Side-chain changes in a nanobody designed against a YlxR domain-containing protein

The target was a YlxR domain-containing protein from Actinomycetota: MNPVRTCIGCRSRSQKNVLLRIVSVDSQVVVDVNAVLPGRGAWIHPTRACFDSAVKRRAFGRAFRVSSSLDTQPLENRLNG

The starting nanobody, numbered sequentially rather than by an antibody scheme, was: DVQLVESGGGLVQPGGSLRLSCAASGFTGGIEVMGWFRQAPGKEREFIGAIILSSGSTWYAVSVKGRFTISRDNSKNTLYLQMNSLRPEDTAVYYCAAYVWDTSTQKDSLYWGQGTLVTVSS

Predicted structure:
């Protein structure tokens, strides 16, 4: 099994095992371990570079089809340890 | 040793109610989300609903929204699922799940309980 997804930060295709799946719940980002949560999801490398690029490009709002700000702290916590 | 133990399953008539419990033990912190899933015979495991522990925000699958309610006690070690207006299609093994971020190891983990059977039948 070698599924590939596109990172919303850098827009590169990567194997799923190096990406995090995230979903949006009530304007909060939730990291979806093992990709079992329903709904529209997005995939991102858990790196500062990809996170910052996603912010700059407004990729989170576009991916989840929301116009309001999203709380991305749960994802950002994984970047900075 | 980390454990999730579900209880409260049983036989109930259509239209009835049942309350499931999930006791969490052995977690040294880091639980971010707890949720409920179910699996009927011969079917894939289905998301039911979940709660974000820090904010209390809940969300539910469309099939159960308005009928099922997730809550927790003040200790935050026990998760509940209140199931109302039960239907035969709600018959399944119900599983509790915990999403854990461990800052010391920098690893995400998903833990599952062993399940509790709910049967909705006349």
């Amino acid at each position: 099994m070698n599924p590939v997804r596109t990172c919303i930060g850098c827009r590169s295709r990567s194997q799923k095992n190096v990406l995090l799946r995230i979903v949006s719940v009530d304007s909060q980002v939730v990291v979806d371990v093992n990709a079992v949560l329903p709904g529209r999801g997005a995939w991102i490398h858990p790196t500062r570079a990809c996170f910052d690029s996603a912010v700059k490009r407004r990729a989170f709002g576009r991916a989840f089809r929301v116009s309001s700000s999203l709380d991305t702290q749960p994802l950002e916590n994984r970047l900075n340890g | 040793d980390v454990q999730l133990v579900e209880s409260g399953g049983g036989l109930v008539q259509p239209g009835g109610s049942l309350r499931l419990s999930c006791a969490a033990s052995g977690f040294t912190g880091g639980i971010e989300v707890m949720g409920w899933f179910r699996q009927a015979p011969g079917k894939e495991r289905e998301f039911i609903g979940a709660i974000i522990l820090s904010s209390g925000s809940t969300w539910y699958a469309v099939s159960v929204k308005g009928r099922f309610t997730i809550s927790r006690d003040n200790s935050k070690n026990t998760l509940y699922l209140q199931m109302n207006s039960l239907r035969p299609e709600d018959t399944a093994v119900y599983y509790c799940a915990a999403y854990v971020w461990d800052t010391s190891t920098q690893k995400d983990s998903l833990y599952w309980g062993q399940g509790t059977l709910v049967t909705v039948s006349s």

All structures here were modeled, and the effects on binding are estimates that have not been tested in the lab.

Round 1 put proline in place of Ile52 in the binder's CDR2, and it lowered predicted affinity sharply. Ile52 had rested against Val25, Gln28 and Val30 on the target's strands, whereas the variant could not be placed reliably. Proline probably covered those valines poorly, and its ring may also have distorted the backbone. The starting design remained the parent sequence, the best so far and the base for the next mutation.

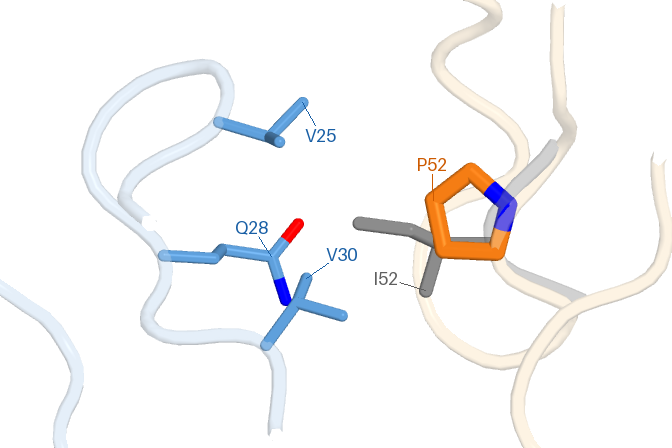
Proline (new side chain, orange) in place of Ile52 (old side chain, gray), overlaid on the parent's pose beside target Val25, Gln28 and Val30 (blue). Only one of the repeated predictions is pictured each time, with dashes for its possible hydrogen bonds; the discussion ignores those that don't recur across predictions.

In round 2, the predicted affinity conferred by methionine in place of Ile52 and aspartate in place of Ser57 trailed far behind that of the parent sequence. Ser57, also in CDR2, had only grazed target Asp26 and Gln28, and no dependable complex emerged after the change. Methionine's flexibility or repulsion between the two aspartates could have been responsible, but the effects could not be separated.

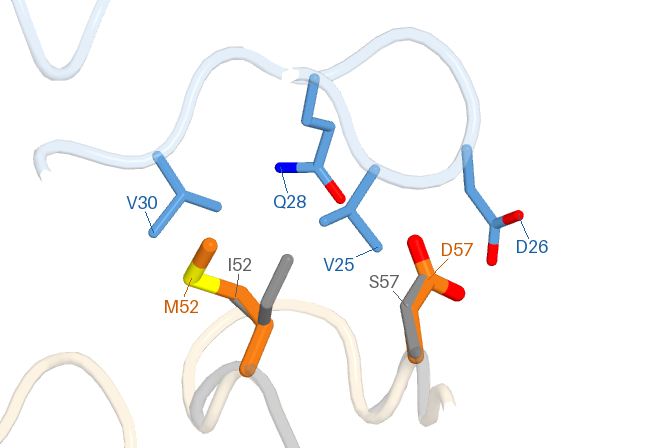
Methionine in place of Ile52 and aspartate in place of Ser57, overlaid on the parent's pose near target Val25, Asp26, Gln28 and Val30.

With arginine in place of Ile52 in round 3, predicted binding went down steeply. The model no longer settled on a binding orientation. A long, charged side chain was presumably a poor partner for target Val25 and Val30, which isoleucine had covered with a compact hydrocarbon surface.

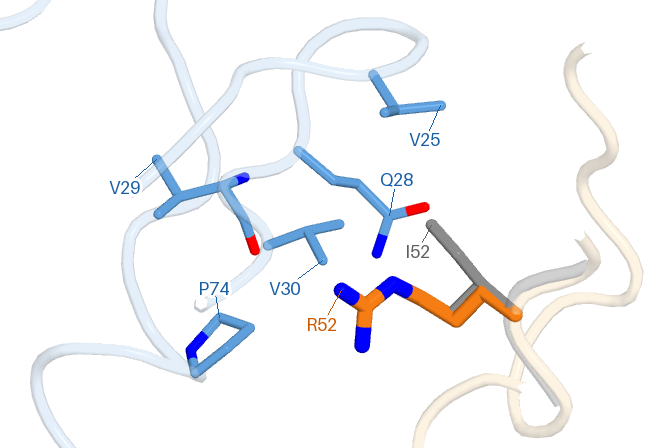
Arginine in place of Ile52, overlaid on the parent's pose near target Val25, Gln28, Val30 and Pro74.

In round 4, aspartate in place of Glu32 in CDR1 seemed strongly unfavorable to modeled binding. Glu32 had formed a salt bridge with Arg78 on a target helix, and the variant's placement was uncertain. Aspartate keeps the charge but is one methylene shorter, which suggested that the bridge depended on reach.

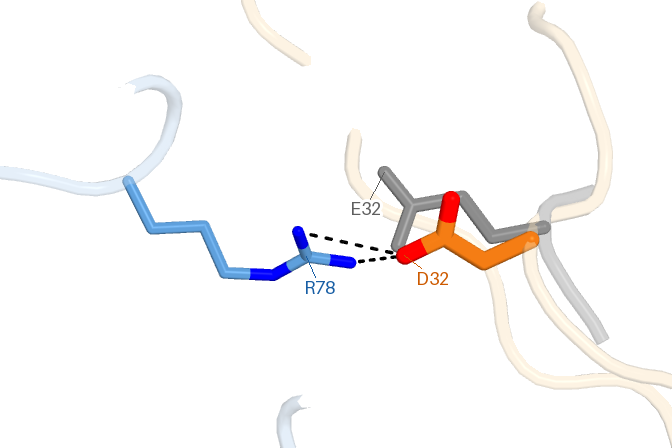
Aspartate in place of Glu32, with target Arg78.

Round 5 put isoleucine in place of Gln106 in CDR3, and this cut predicted affinity heavily. Gln106 had made no consistent contact with the target, and the variant gave no trustworthy complex, so the contacts did not explain the loss.

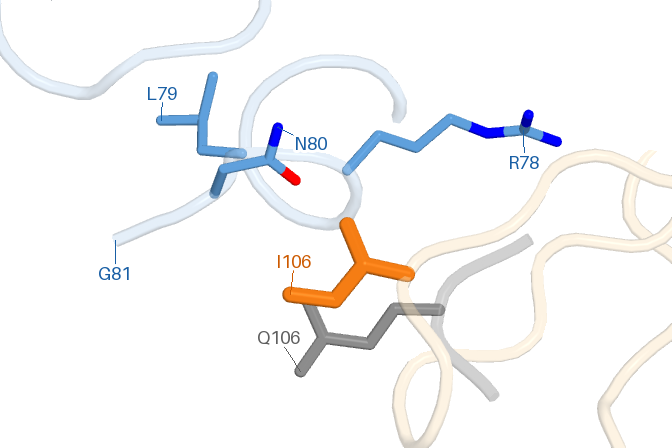
Isoleucine in place of Gln106, with target Arg78, Leu79, Asn80 and Gly81.

For round 6, the affinity computed with valine in place of Ile52 and glutamine in place of Ser55 fell far short of the parent sequence's. In the parent's CDR2, Ser55 had hydrogen-bonded to target Gln28, which Ile52 also touched, but the variant found no clear seat. Valine may have been too small for the hydrophobic patch, or glutamine too long for the hydrogen bond. Neither was tested alone.

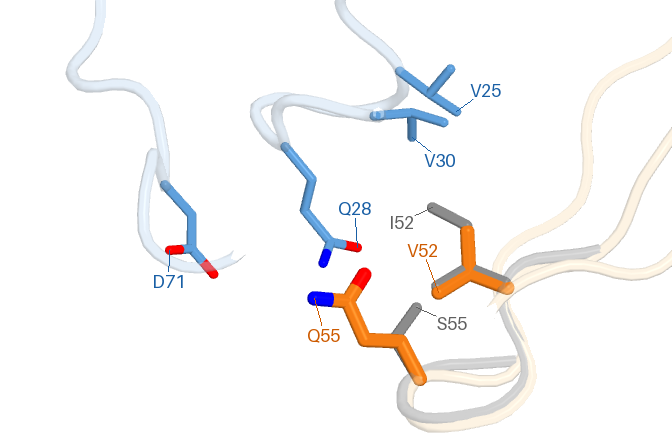
Valine in place of Ile52 and glutamine in place of Ser55, overlaid on the parent's pose near target Val25, Gln28, Val30 and Asp71.

When round 7 put arginine in place of Tyr99 in CDR3, expected binding went down a long way. Tyr99 had leaned on Val33 and Leu37 in a target loop, and the new complex was too uncertain to read. Burying a positive charge against those nonpolar side chains was a likely cost.

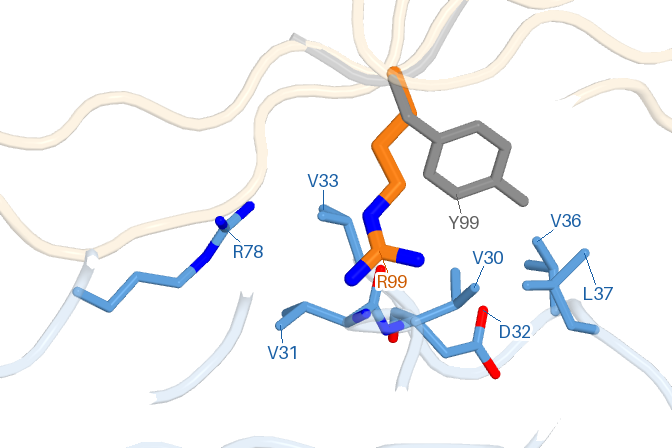
Arginine in place of Tyr99, overlaid on the parent's pose near target Asp32, Val33, Val36 and Leu37.

In round 8, phenylalanine in place of Trp59 together with asparagine in place of Asp108 appeared very unfavorable to predicted binding. Trp59 in CDR2 had covered target Val25 and Leu37, while Asp108 in CDR3 had touched target Val33 and formed a salt bridge with Arg78. The variant lacked a well-defined binding mode. The smaller ring, the lost charge or both could have been to blame.

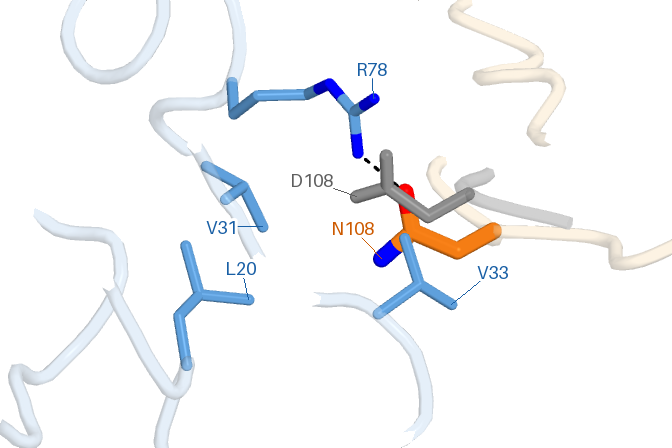
Asparagine in place of Asp108, with target Leu20, Val31, Val33 and Arg78.

Round 9 put phenylalanine in place of Trp101 and aspartate in place of Ser109, both in CDR3, and the pair raised predicted affinity. Trp101 had lain against target Arg78 alone, whereas Phe101 met both Asn77 and Arg78, perhaps because the smaller ring fitted the helix more snugly. Binder position 109 only brushed target Val33 before and after, and the binder's Tyr99 gained a contact with target Asp32. This round alone could not assign the credit, and both mutations entered the parent sequence.

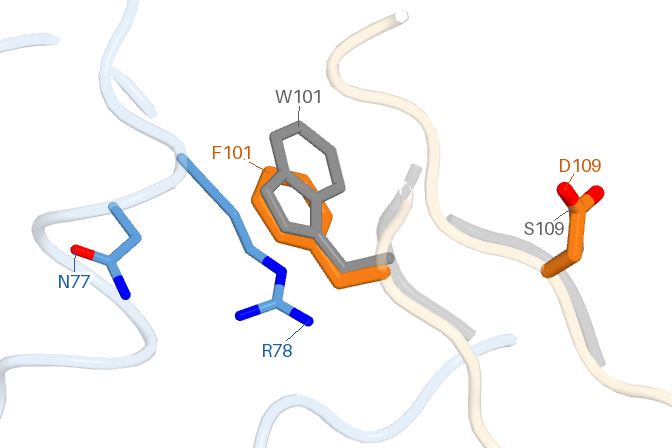
Phenylalanine in place of Trp101 and aspartate in place of Ser109, with target Asn77 and Arg78.

In round 10, the modeled affinity conferred by glutamine in place of Phe101 was far below that of the new parent sequence. Without the ring that had met target Asn77 and Arg78, the binder could not be positioned with any certainty. Both tryptophan and phenylalanine had offered a flat face to the arginine, which a flexible, polar side chain probably could not replace.

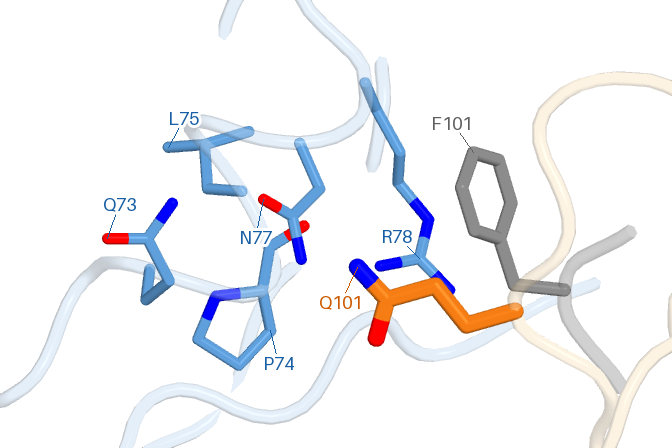
Glutamine in place of Phe101, overlaid on the parent's pose near target Pro74, Asn77 and Arg78.

With alanine in place of Ser57 in round 11, predicted binding dropped sharply. In the current parent, Ser57 sat against target Asp26 and hydrogen-bonded to it, while the alanine variant had no reliable placement. Alanine differs from serine only in lacking the hydroxyl, so that group seemed to be an important anchor.

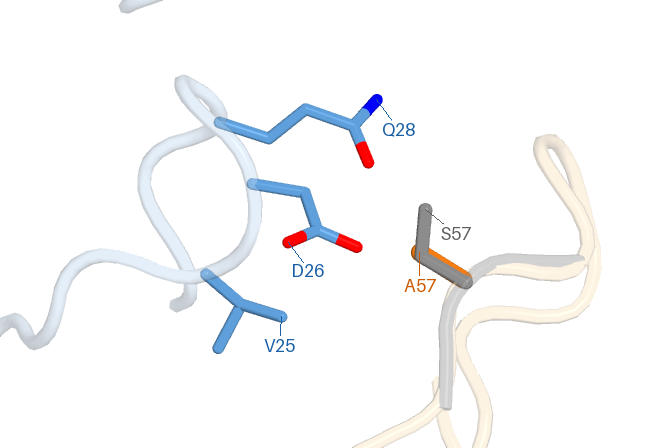
Alanine in place of Ser57, overlaid on the parent's pose near target Val25, Asp26 and Gln28.

In round 12, arginine in place of Gln106 seemed favorable to modeled binding. Gln106 had by then been skimming target Asn77 and Arg78. Arg106 hydrogen-bonded to the backbone of target Arg78 and Leu79 and to Asn80, and the binder's Ser57 picked up a hydrogen bond to target Gln28. The end of a helix exposes carbonyl oxygens, which likely suited a long, positive hydrogen-bond donor, something the isoleucine of round 5 could not be. Arg106 was carried forward.

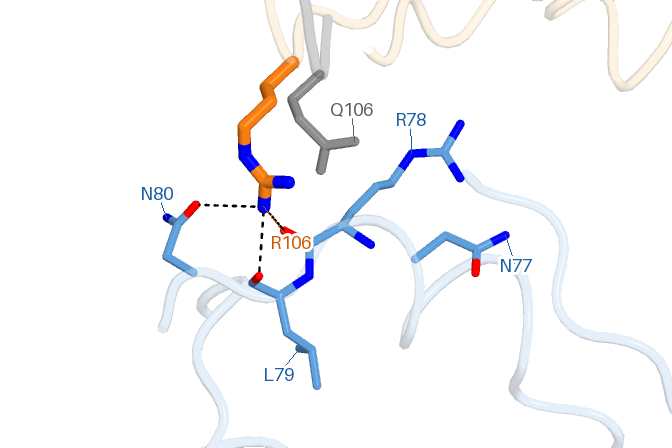
Arginine in place of Gln106, with target Asn77, Arg78, Leu79 and Asn80.

Round 13 put leucine in place of Tyr99, and it increased predicted affinity. Tyr99 had been touching target Val33, Val36 and Leu37, but Leu99 kept only Leu37, and the binder's Leu110 lost its contact with target Val33. The contacts therefore did not account for the gain. Leucine may simply have fitted more easily while keeping the nonpolar character that arginine lacked. It joined the parent sequence.

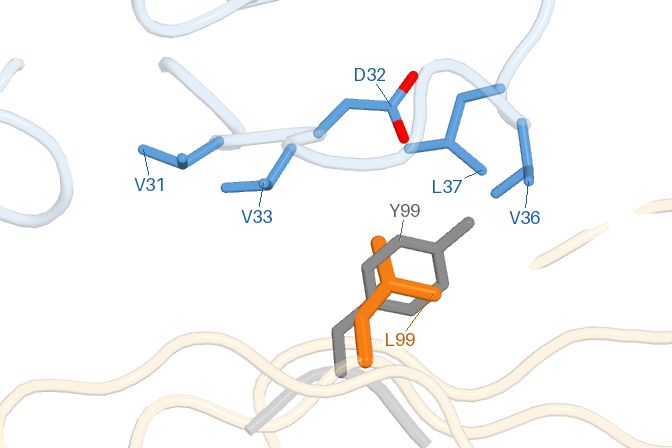
Leucine in place of Tyr99, with target Asp32, Val33, Val36 and Leu37.

In round 14, the affinity expected with isoleucine in place of Ser55 trailed that of the parent sequence by a wide margin. Ile55 still touched target Gln28, but serine's hydrogen bond to it was gone, as was the one from the binder's Ser57. A bulky nonpolar group apparently disrupted a small polar network, and packing did not make up for it.

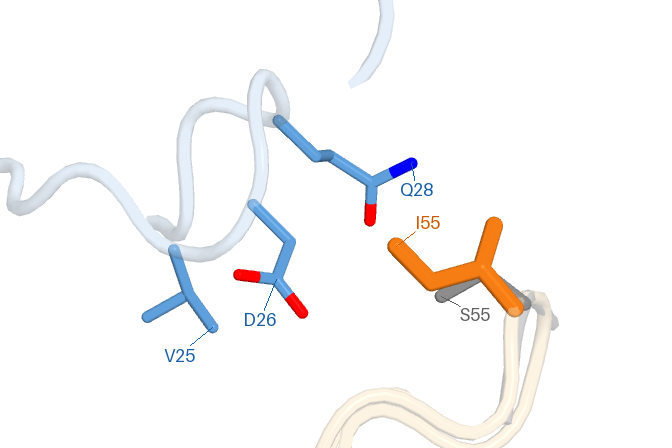
Isoleucine in place of Ser55, with target Val25, Asp26 and Gln28.

When round 15 put serine back in place of Asp109, predicted binding stayed about level. Asp109 had no persistent contact with the target, and Ser109 only grazed target Val33. This suggested that Phe101 had supplied the gain in round 9, although the surrounding sequence had changed since then. The parent sequence kept Asp109.

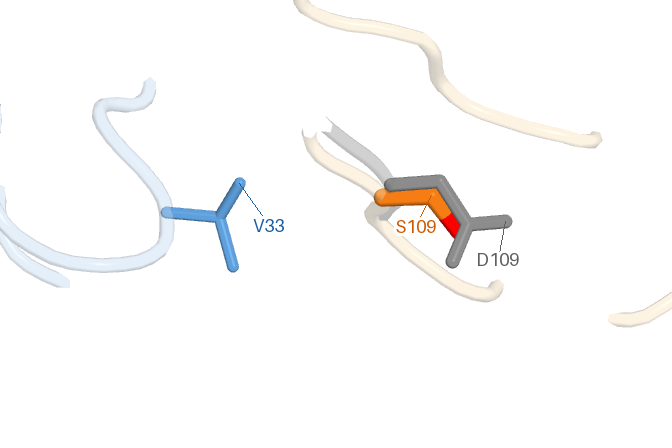
Serine in place of Asp109, with target Val33.

In round 16, arginine in place of Ser57 appeared unfavorable to computed binding. Serine's hydrogen bonds to target Asp26 and Gln28 gave way to glancing contacts with those residues and Val25, and no salt bridge to Asp26 formed. Arginine was probably too long to use an opposite charge so close by, and the parent sequence kept Ser57.

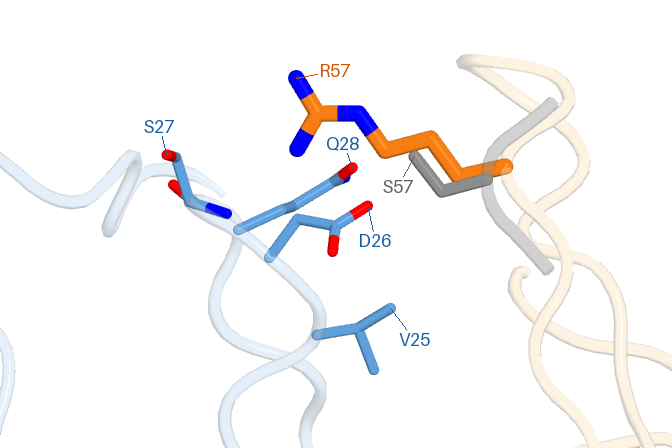
Arginine in place of Ser57, with target Val25, Asp26, Ser27 and Gln28.

The best design overall came from round 13, carried Leu99, Phe101, Arg106 and Asp109, and was predicted to bind far better than the start: DVQLVESGGGLVQPGGSLRLSCAASGFTGGIEVMGWFRQAPGKEREFIGAIILSSGSTWYAVSVKGRFTISRDNSKNTLYLQMNSLRPEDTAVYYCAALVFDTSTRKDDLYWGQGTLVTVSS

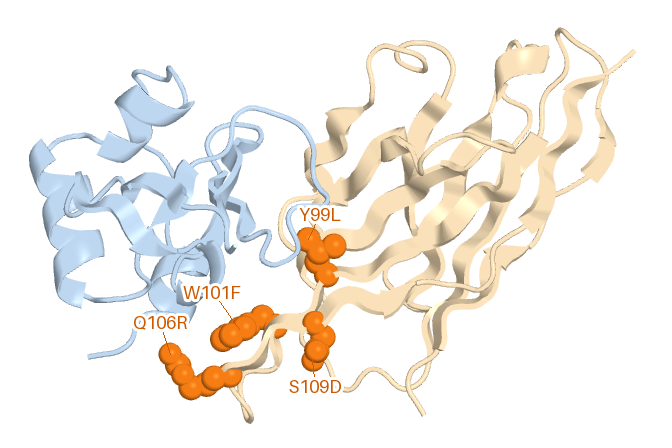
The final complex, with the target in pale blue, the binder in pale orange and the side chains that differ from the start as orange spheres.

Taken together, the predictions favored a binder that engaged three parts of this target. Around target Arg78, they favored salt bridges from binder Glu32 and Asp108, an aromatic ring at 101, apparently best as phenylalanine, and arginine at 106 to reach the backbone at the helix end. Along target Val25 to Val30, they favored binder Ile52 and Trp59 for hydrophobic cover, with small hydroxyl side chains at 55 and 57 to hydrogen-bond to target Gln28 and Asp26. Against the target loop from Val33 to Pro38, they favored leucine at binder position 99, alongside Leu110 and the framework residues Phe37 and Phe47, which made contacts but were never varied. Binder position 109 accepted either serine or aspartate.

The predictions argued against proline at binder position 52, a positive charge at 52 or 99, a shorter acid at 32, loss of the ring at 101, isoleucine at 106, and trading either interface serine for something nonpolar or bulky. Shrinking Trp59 and neutralizing Asp108 were also disfavored, though only tested together. In general, matching charge or adding contact was not enough, and the favored side chains seemed to be those with both the chemistry and the length to suit their partners.